# Antibody mutations against a bacterial DUF1841 family protein

Target sequence: MSDSKKRNPQKPYKGVSSALVEGEHSPALQAVLLEAVDNQIAHLNPPEVKATFDRLRSEGFSEEDARRLIGAILVSEVFDILKNDEPYNEARYVAALNRLPKMPWD

Starting Fv, numbered sequentially along each chain: VH: QVQLVQSGAEVKKPGASVKVSCKASGYTFTDYAINWVRQATGQGLEWMGGMYIALIIIGYAQKFQGRVTMTTNTAISTAYMELSSLRSEDTAVYYCVRGLRPSDFFKGGDLGDPWGQGTLVTVSS VL: QSVLTQPPSASGTPGQRVTISCSGSSSNIGRFGVSWYQQLPGTAPKLLIYSNNKRPSGVPDRFSGSKSGTSASLAIGGLQSEDEADYYCAAGNDDLSNAYVFGGGTRLTVL

Predicted complex (target, then binder):
């Protein structure tokens, strides 16, 4: 467990990323991200998002908990885009979705 | 070579809706955000919202919340902005703008470049 | 009504240096990068300066930007007649419901 460097410190840029990094409870930001999960499910983009949602539901997670688990993976991907200034990495996102409910930091 | 080409001018009556298209070329459409900005005749610029396309993450300006919808068709590299319940004060030139970098959308970075050529929407009764 | 404040007009003669100011607050310019746009009559804005002081390819180095605290400045050296245009500053803003803010624009006249 190399957690000393993975929790990028308390110095995020303001705006969307600052609320994301430290678990800030901005209702507007949380709504934007959960809506994005809903959009991905509805558009099958990537199709693994709906597949993961359906799998988590069949494993006993509530709809809300399944959305929140997927949302956490989305947050992780947005943080990587921010950190590396690079485009979305679909393979990384899908790999993390497939491991749910196990989180990337577990 | 990077280019955004928008749909043609529209004339609308109050209460109608308008949908403006923005076709991108010369780059990987889904790697970047698209922002929408409007400019009333002889007036300043106003941000309406933006989307990080690949993840379908959308932020709408509060002024337009409930009246604006931003969508894409990634198969043809095209973004859309639809504004409903039009009023005379919605008369403006509407622009799409490509974000400069993938991270800009998330960190409040630079708005972007290039801009589309603009689409004049006239709302008159 | 613009969030960022610019003078409504500026002028200079060919060869001179002109500066255009942009005043904001800690929620925008104080926290985020500033960009500057040139808008020729009847055309879309064109990016001149991004991230406070960087020029995209093709923009001459006589255009320069700077930022101090909650204010920014665009400088145009070696003024030319084709520089006659409207100039807008823009910045990110610490509010998801209004993520980008603009100045009201400055009409530059080349005398």
């Amino acid at each position: 467990m190399s957690d000393s460097k993975k929790r990028n410190p308390q110095k995020p840029y303001k705006g969307v990323s600052s609320a994301l990094v430290e678990g800030e409870h901005s209702p507007a930001l949380q709504a934007v991200l959960l809506e994005a999960v809903d959009n991905q499910i509805a558009h099958l983009n990537p199709p693994e998002v709906k597949a993961t949602f359906d799998r988590l539901r069949s494993e006993g997670f509530s709809e809300e908990d399944a959305r929140r688990l997927i949302g956490a993976i989305l947050v992780s991907e947005v943080f990587d885009i921010l950190k590396n200034d690079e485009p979305y990495n679909e393979a990384r996102y899908v790999a993390a979705l497939n491991r749910l409910p196990k989180m990337p930091w577990d | 070579q990077v280019q955004l080409v928008q749909s043609g001018a529209e004339v609308k009556k109050p209460g109608a809706s308008v949908k403006v298209s923005c076709k991108a070329s010369g780059y990987t459409f889904t790697d970047y955000a698209i922002n929408w900005v409007r400019q009333a005749t002889g007036q300043g610029l106003e941000w309406m919202g933006g989307m990080y396309i690949a993840l379908i993450i959308i932020g709408y300006a509060q002024k337009f919340q409930g009246r604006v919808t931003m969508t894409t068709n990634t198969a043809i590299s095209t973004a859309y902005m639809e504004l409903s319940s039009l009023r005379s004060e919605d008369t403006a030139v509407y622009y799409c703008v490509r974000g400069l970098r993938p991270s800009d959308f998330f960190k409040g970075g630079d708005l972007g470049d290039p801009w589309g050529q603009g689409t004049l929407v006239t709302v008159s009764s | 009504q613009s969030v960022l404040t610019q003078p409504p007009s500026a002028s200079g003669t060919p060869g001179q240096r002109v500066t255009i100011s942009c005043s904001g607050s800690s929620s925008n310019i104080g926290r985020f990068g500033v960009s500057w746009y040139q808008q020729l009559p009847g055309t879309a804005p064109k990016l001149l300066i991004y991230s406070n002081n960087k020029r995209p390819s093709g923009v001459p180095d006589r255009f320069s930007g700077s930022k101090s605290g909650t204010s920014a400045s665009l400088a145009i050296g070696g003024l030319q007649s084709e520089d006659e245009a409207d100039y807008y500053c823009a910045a990110g803003n610490d509010d998801l419901s209004n993520a980008y803010v603009f100045g009201g624009g400055t009409r530059l006249t080349v005398l």

Every structure here is a computer model, and every binding outcome is a prediction drawn from those models.

## VH P102Y

VH Pro102, in CDR-H3, rests against target loop residues Glu86 and Pro87. What happens with tyrosine here?

Result: The mutation is computed to be strongly unfavorable. No reliable pose emerges, perhaps because the aromatic ring needs more room than this spot offers.

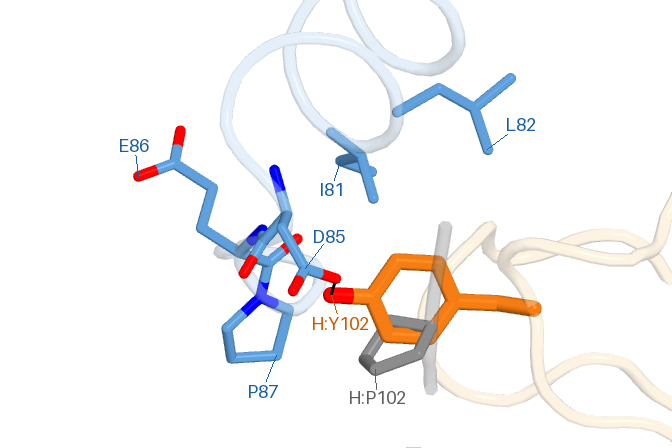
VH P102Y near target Glu86 and Pro87, with the old side chain gray, the new one orange and target residues blue. Only one of the repeated predictions is pictured each time, with dashes for its possible hydrogen bonds; the discussion ignores those that don't recur across predictions.

## VH L55R

VH Leu55, in CDR-H2, packs against target Leu74 and Tyr88 while its backbone hydrogen-bonds to Gln40. How does arginine compare?

Result: Arginine is computed to be highly unfavorable. It keeps those contacts, adds hydrogen bonds to target Asn45 and Tyr88, and touches Tyr93. However, the pose shifts and VH Ser103 loses its backbone hydrogen bond to target Asp85. A long, charged side chain probably suits this hydrophobic patch poorly.

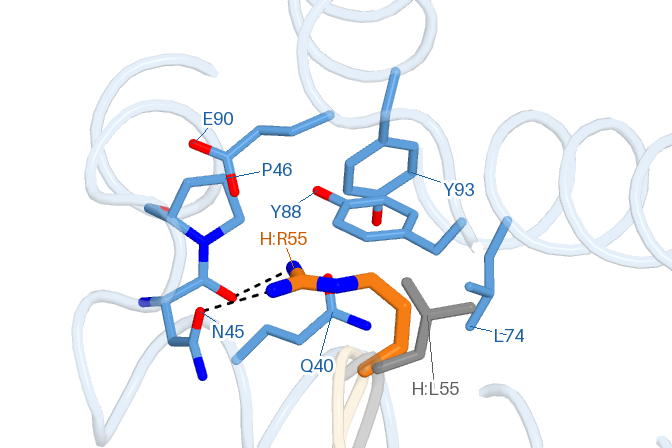
VH L55R among target Gln40, Asn45, Leu74 and Tyr88.

## VH I57Q

VH Ile57, in CDR-H2, contacts the target's helical residues Ala36 and Leu74. What does glutamine do?

Result: The change is computed to be very unfavorable, leaving no dependable pose. A polar amide likely cannot replace isoleucine's nonpolar packing.

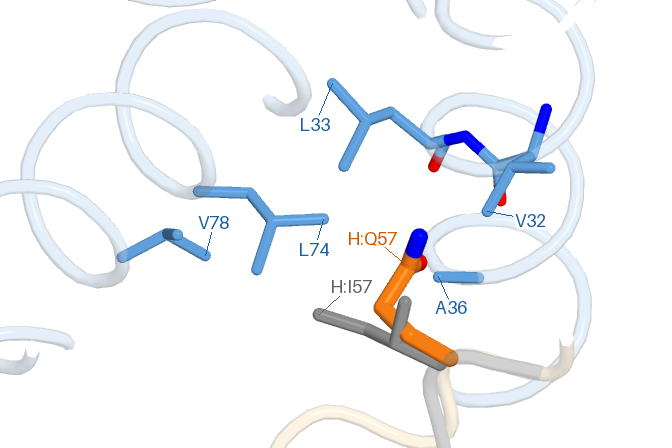
VH I57Q, overlaid on the parent's pose, near target Ala36 and Leu74.

## VH P102Q

VH Pro102 lies against target Glu86 and Pro87. How does flexible glutamine fare there?

Result: This mutant is computed to be strongly unfavorable and has no convincing pose. Even an unbranched chain may be too long.

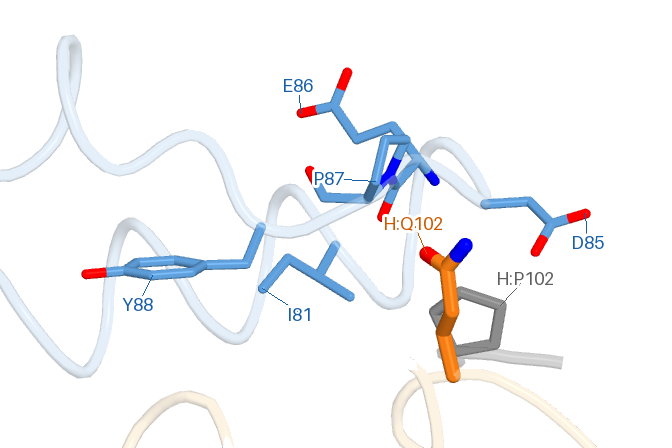
VH P102Q beside target Glu86, Pro87 and Tyr88.

## VH P102R

Target Glu86, which VH Pro102 touches, is acidic. What follows from placing arginine next to it?

Result: Arginine is computed to be highly unfavorable, with no trustworthy pose. Any charge attraction seems insufficient to offset its bulk.

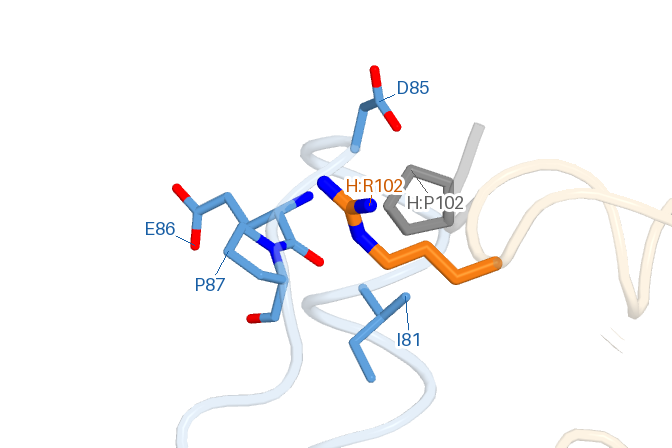
VH P102R near target Asp85, Glu86 and Pro87.

## VH F106Y

VH Phe106, in CDR-H3, sits on target Val78, Ile81 and Leu82, along one helix. What is the effect of adding a hydroxyl?

Result: The addition is computed to be very unfavorable, and the pose becomes uncertain. These hydrocarbon side chains offer no hydrogen-bond partner, so burying a hydroxyl is probably costly.

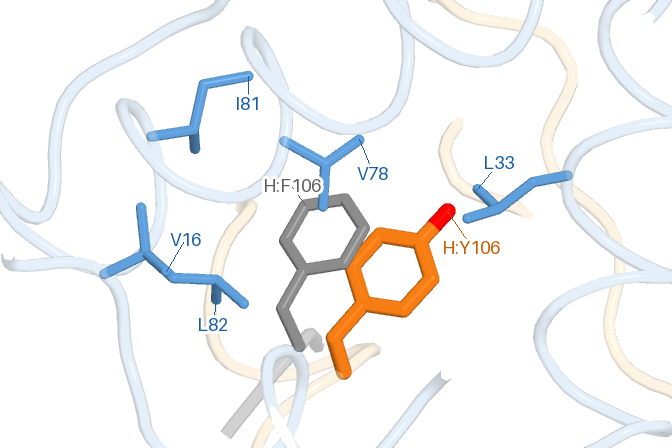
VH F106Y by target Val78, Ile81 and Leu82.

## VH Y52F

VH Tyr52, in CDR-H2, contacts target Ile81 and Tyr88 and hydrogen-bonds to the Tyr88 backbone. What if its hydroxyl is removed?

Result: Removal is computed to be strongly unfavorable. The ring still meets target Ile81, but both interactions with Tyr88 disappear. A new hydrogen bond from VL Arg31 to target Ser18 does not compensate, suggesting that the hydroxyl is an anchor.

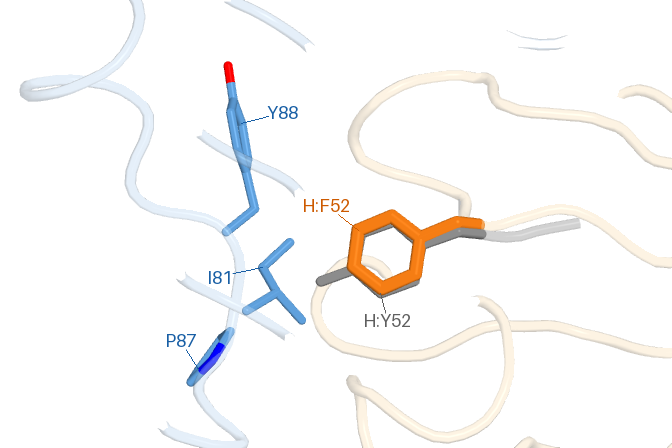
VH Y52F near target Ile81, Pro87 and Tyr88.

## VL S97I

VL Ser97, in CDR-L3, has no consistent contact with the target. What does isoleucine change?

Result: The mutation is computed to be favorable and enters the parent sequence. Isoleucine reaches target Val32, plausibly adding hydrophobic packing where serine was too short and polar.

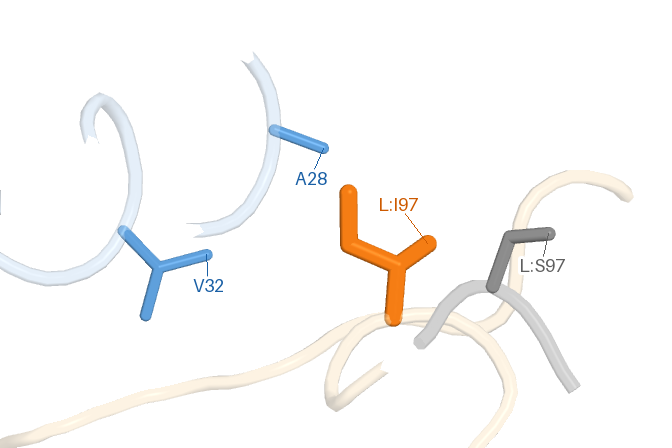
VL S97I beside target Ala28 and Val32.

## VH I57A

VH Ile57 packs against target Ala36 and Leu74. How does the smaller nonpolar alanine compare?

Result: Alanine is computed to be highly unfavorable and yields no reliable pose. Together with glutamine, this suggests a need for both bulk and hydrophobicity.

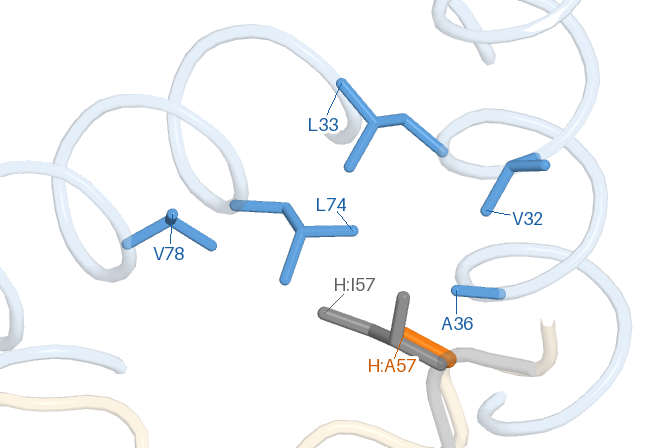
VH I57A, overlaid on the parent's pose, near target Ala36 and Leu74.

## VH A54Q

VH Ala54, in CDR-H2, touches target Tyr88. What happens when it grows to glutamine?

Result: This is computed to be unfavorable. Glutamine still touches target Tyr88 but gains no partner, so its extra length may simply crowd the loop.

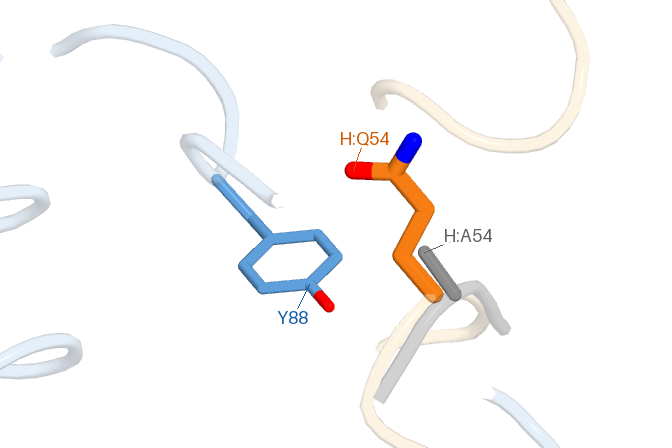
VH A54Q next to target Tyr88.

## VH P102V

Valine is nonpolar and close to proline in size. How does it fare in place of VH Pro102, against target Glu86 and Pro87?

Result: Valine is computed to be very unfavorable, with no credible pose. Shape may matter as well as size, since valine branches right beside the backbone.

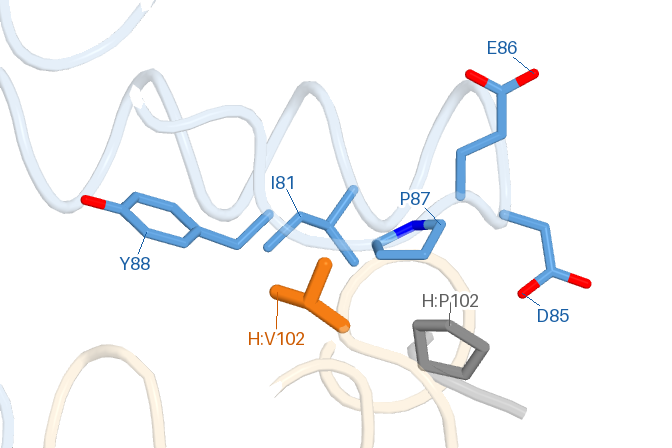
VH P102V, overlaid on the parent's pose, by target Glu86 and Pro87.

## VH P102G

Glycine removes the ring that VH Pro102 sets against target Glu86 and Pro87. What is the effect?

Result: The mutant is computed to be roughly neutral, so proline stays. Glycine only grazes target Ile81, Glu86 and Pro87, and VH Tyr52, Arg101 and Ser103 each lose a packing contact. Target Asp85 gains a salt bridge with VH Lys107, but also a like-charged neighbor in VH Asp104. The position probably needs compactness, or a backbone shape that proline and glycine both allow.

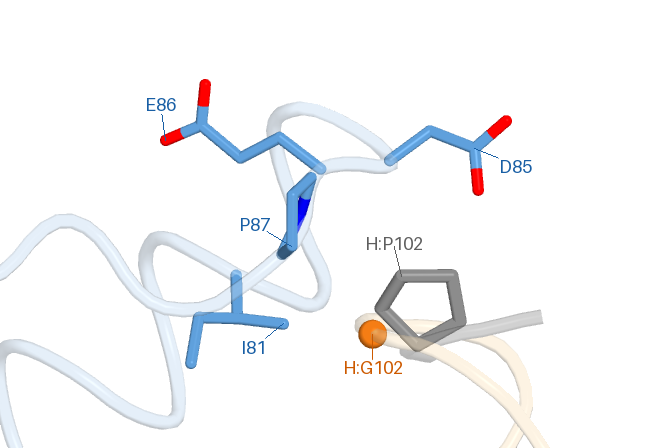
VH P102G near target Ile81, Glu86 and Pro87.

## VH I56E

VH Ile56, in CDR-H2, contacts target Asn39 and His43, with a backbone hydrogen bond to Asn39. How does glutamate compare?

Result: Glutamate is computed to be favorable and joins VL S97I in the parent sequence. It keeps the packing and trades the backbone bond for hydrogen bonds to target His43 and Asn45. The VH Ala54 backbone also bonds to target Asn45, while VH Arg101 leaves target Asp85. A carboxylate likely suits these polar neighbors better than a hydrocarbon.

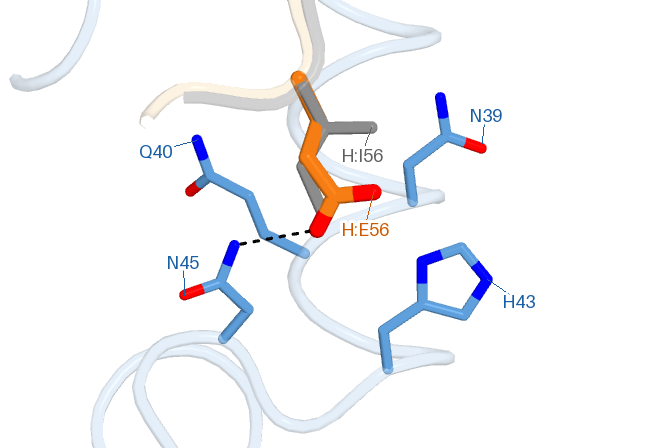
VH I56E among target Asn39, His43 and Asn45.

## VH K107S

VH Lys107, in CDR-H3, leans on target Leu82. What does shortening it to serine do?

Result: The change is computed to be about neutral and is not kept. Serine just brushes target Gly15 and Leu82, and VL Leu96 loses contact with target Leu29. The lysine apparently contributes little.

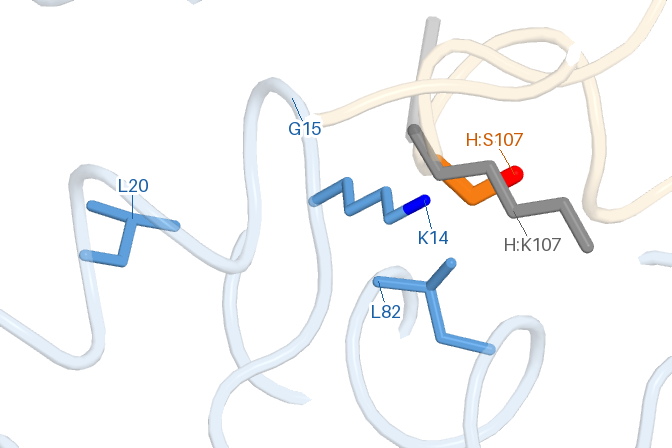
VH K107S near target Gly15 and Leu82.

## VH A54G

VH Ala54 now touches target Tyr88 and hydrogen-bonds to Asn45 through its backbone. What if it becomes glycine?

Result: Glycine is computed to be favorable and is carried forward. It makes only faint contact with target Asn45 and Tyr88, so contacts do not explain the gain. Less crowding or greater backbone freedom could, consistent with glutamine's poorer outcome.

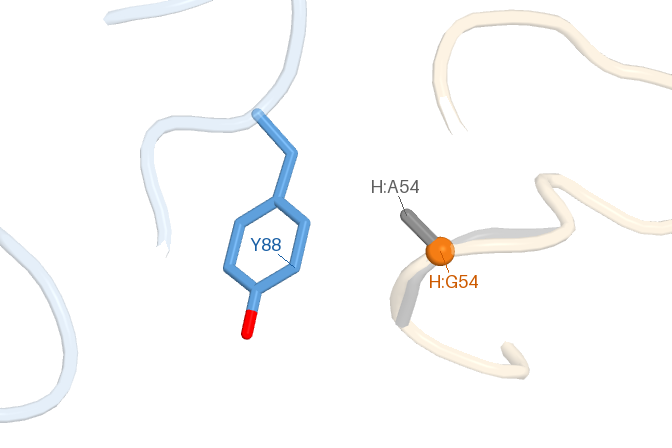
VH A54G beside target Tyr88.

## VL L96F

VL Leu96, in CDR-L3, contacts target Val16 in the current parent sequence. How does phenylalanine fare?

Result: The swap is computed to be essentially neutral, and leucine remains. The ring meets target Leu20 and Leu29 instead, seemingly exchanging one hydrophobic contact for another of similar value.

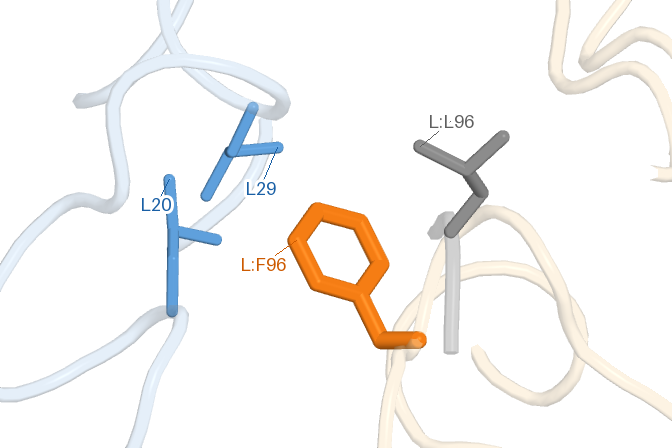
VL L96F near target Leu20 and Leu29, with the parent overlaid on the mutant's pose.

## The final design

The best design combines VL S97I, VH I56E and VH A54G. It is computed to be far more favorable than the start, with a confidently modeled interface.

Final sequence: VH: QVQLVQSGAEVKKPGASVKVSCKASGYTFTDYAINWVRQATGQGLEWMGGMYIGLEIIGYAQKFQGRVTMTTNTAISTAYMELSSLRSEDTAVYYCVRGLRPSDFFKGGDLGDPWGQGTLVTVSS VL: QSVLTQPPSASGTPGQRVTISCSGSSSNIGRFGVSWYQQLPGTAPKLLIYSNNKRPSGVPDRFSGSKSGTSASLAIGGLQSEDEADYYCAAGNDDLINAYVFGGGTRLTVL

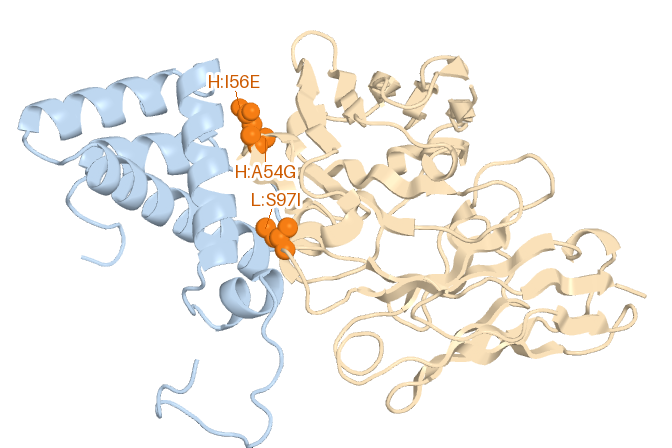
The final complex, with the target pale blue, the binder pale orange and mutated side chains as orange spheres.

## What the target wants

The predictions favor a hydrophobic core supplied by VH: Leu55 on target Leu74 and Tyr88, Ile57 on target Ala36 and Leu74, and Phe106 on target Val78, Ile81 and Leu82. Avoid adding polarity at these positions or shrinking VH Ile57.

They favor polar groups that have partners. VH Tyr52 bonds to the target's Tyr88 backbone, and VH Glu56 to target His43 and Asn45. VH Ser103 bonds to target Asp85, though it was never mutated.

Beside the target loop from Glu86 to Tyr88, the models prefer compact residues: glycine at VH 54, and proline or glycine at VH 102. Avoid long or branched side chains there.

The periphery looks more tolerant, accepting serine at VH 107 and phenylalanine at VL 96. Isoleucine is favored over serine at VL 97, although its contact with target Val32 is not a steady feature of the final model.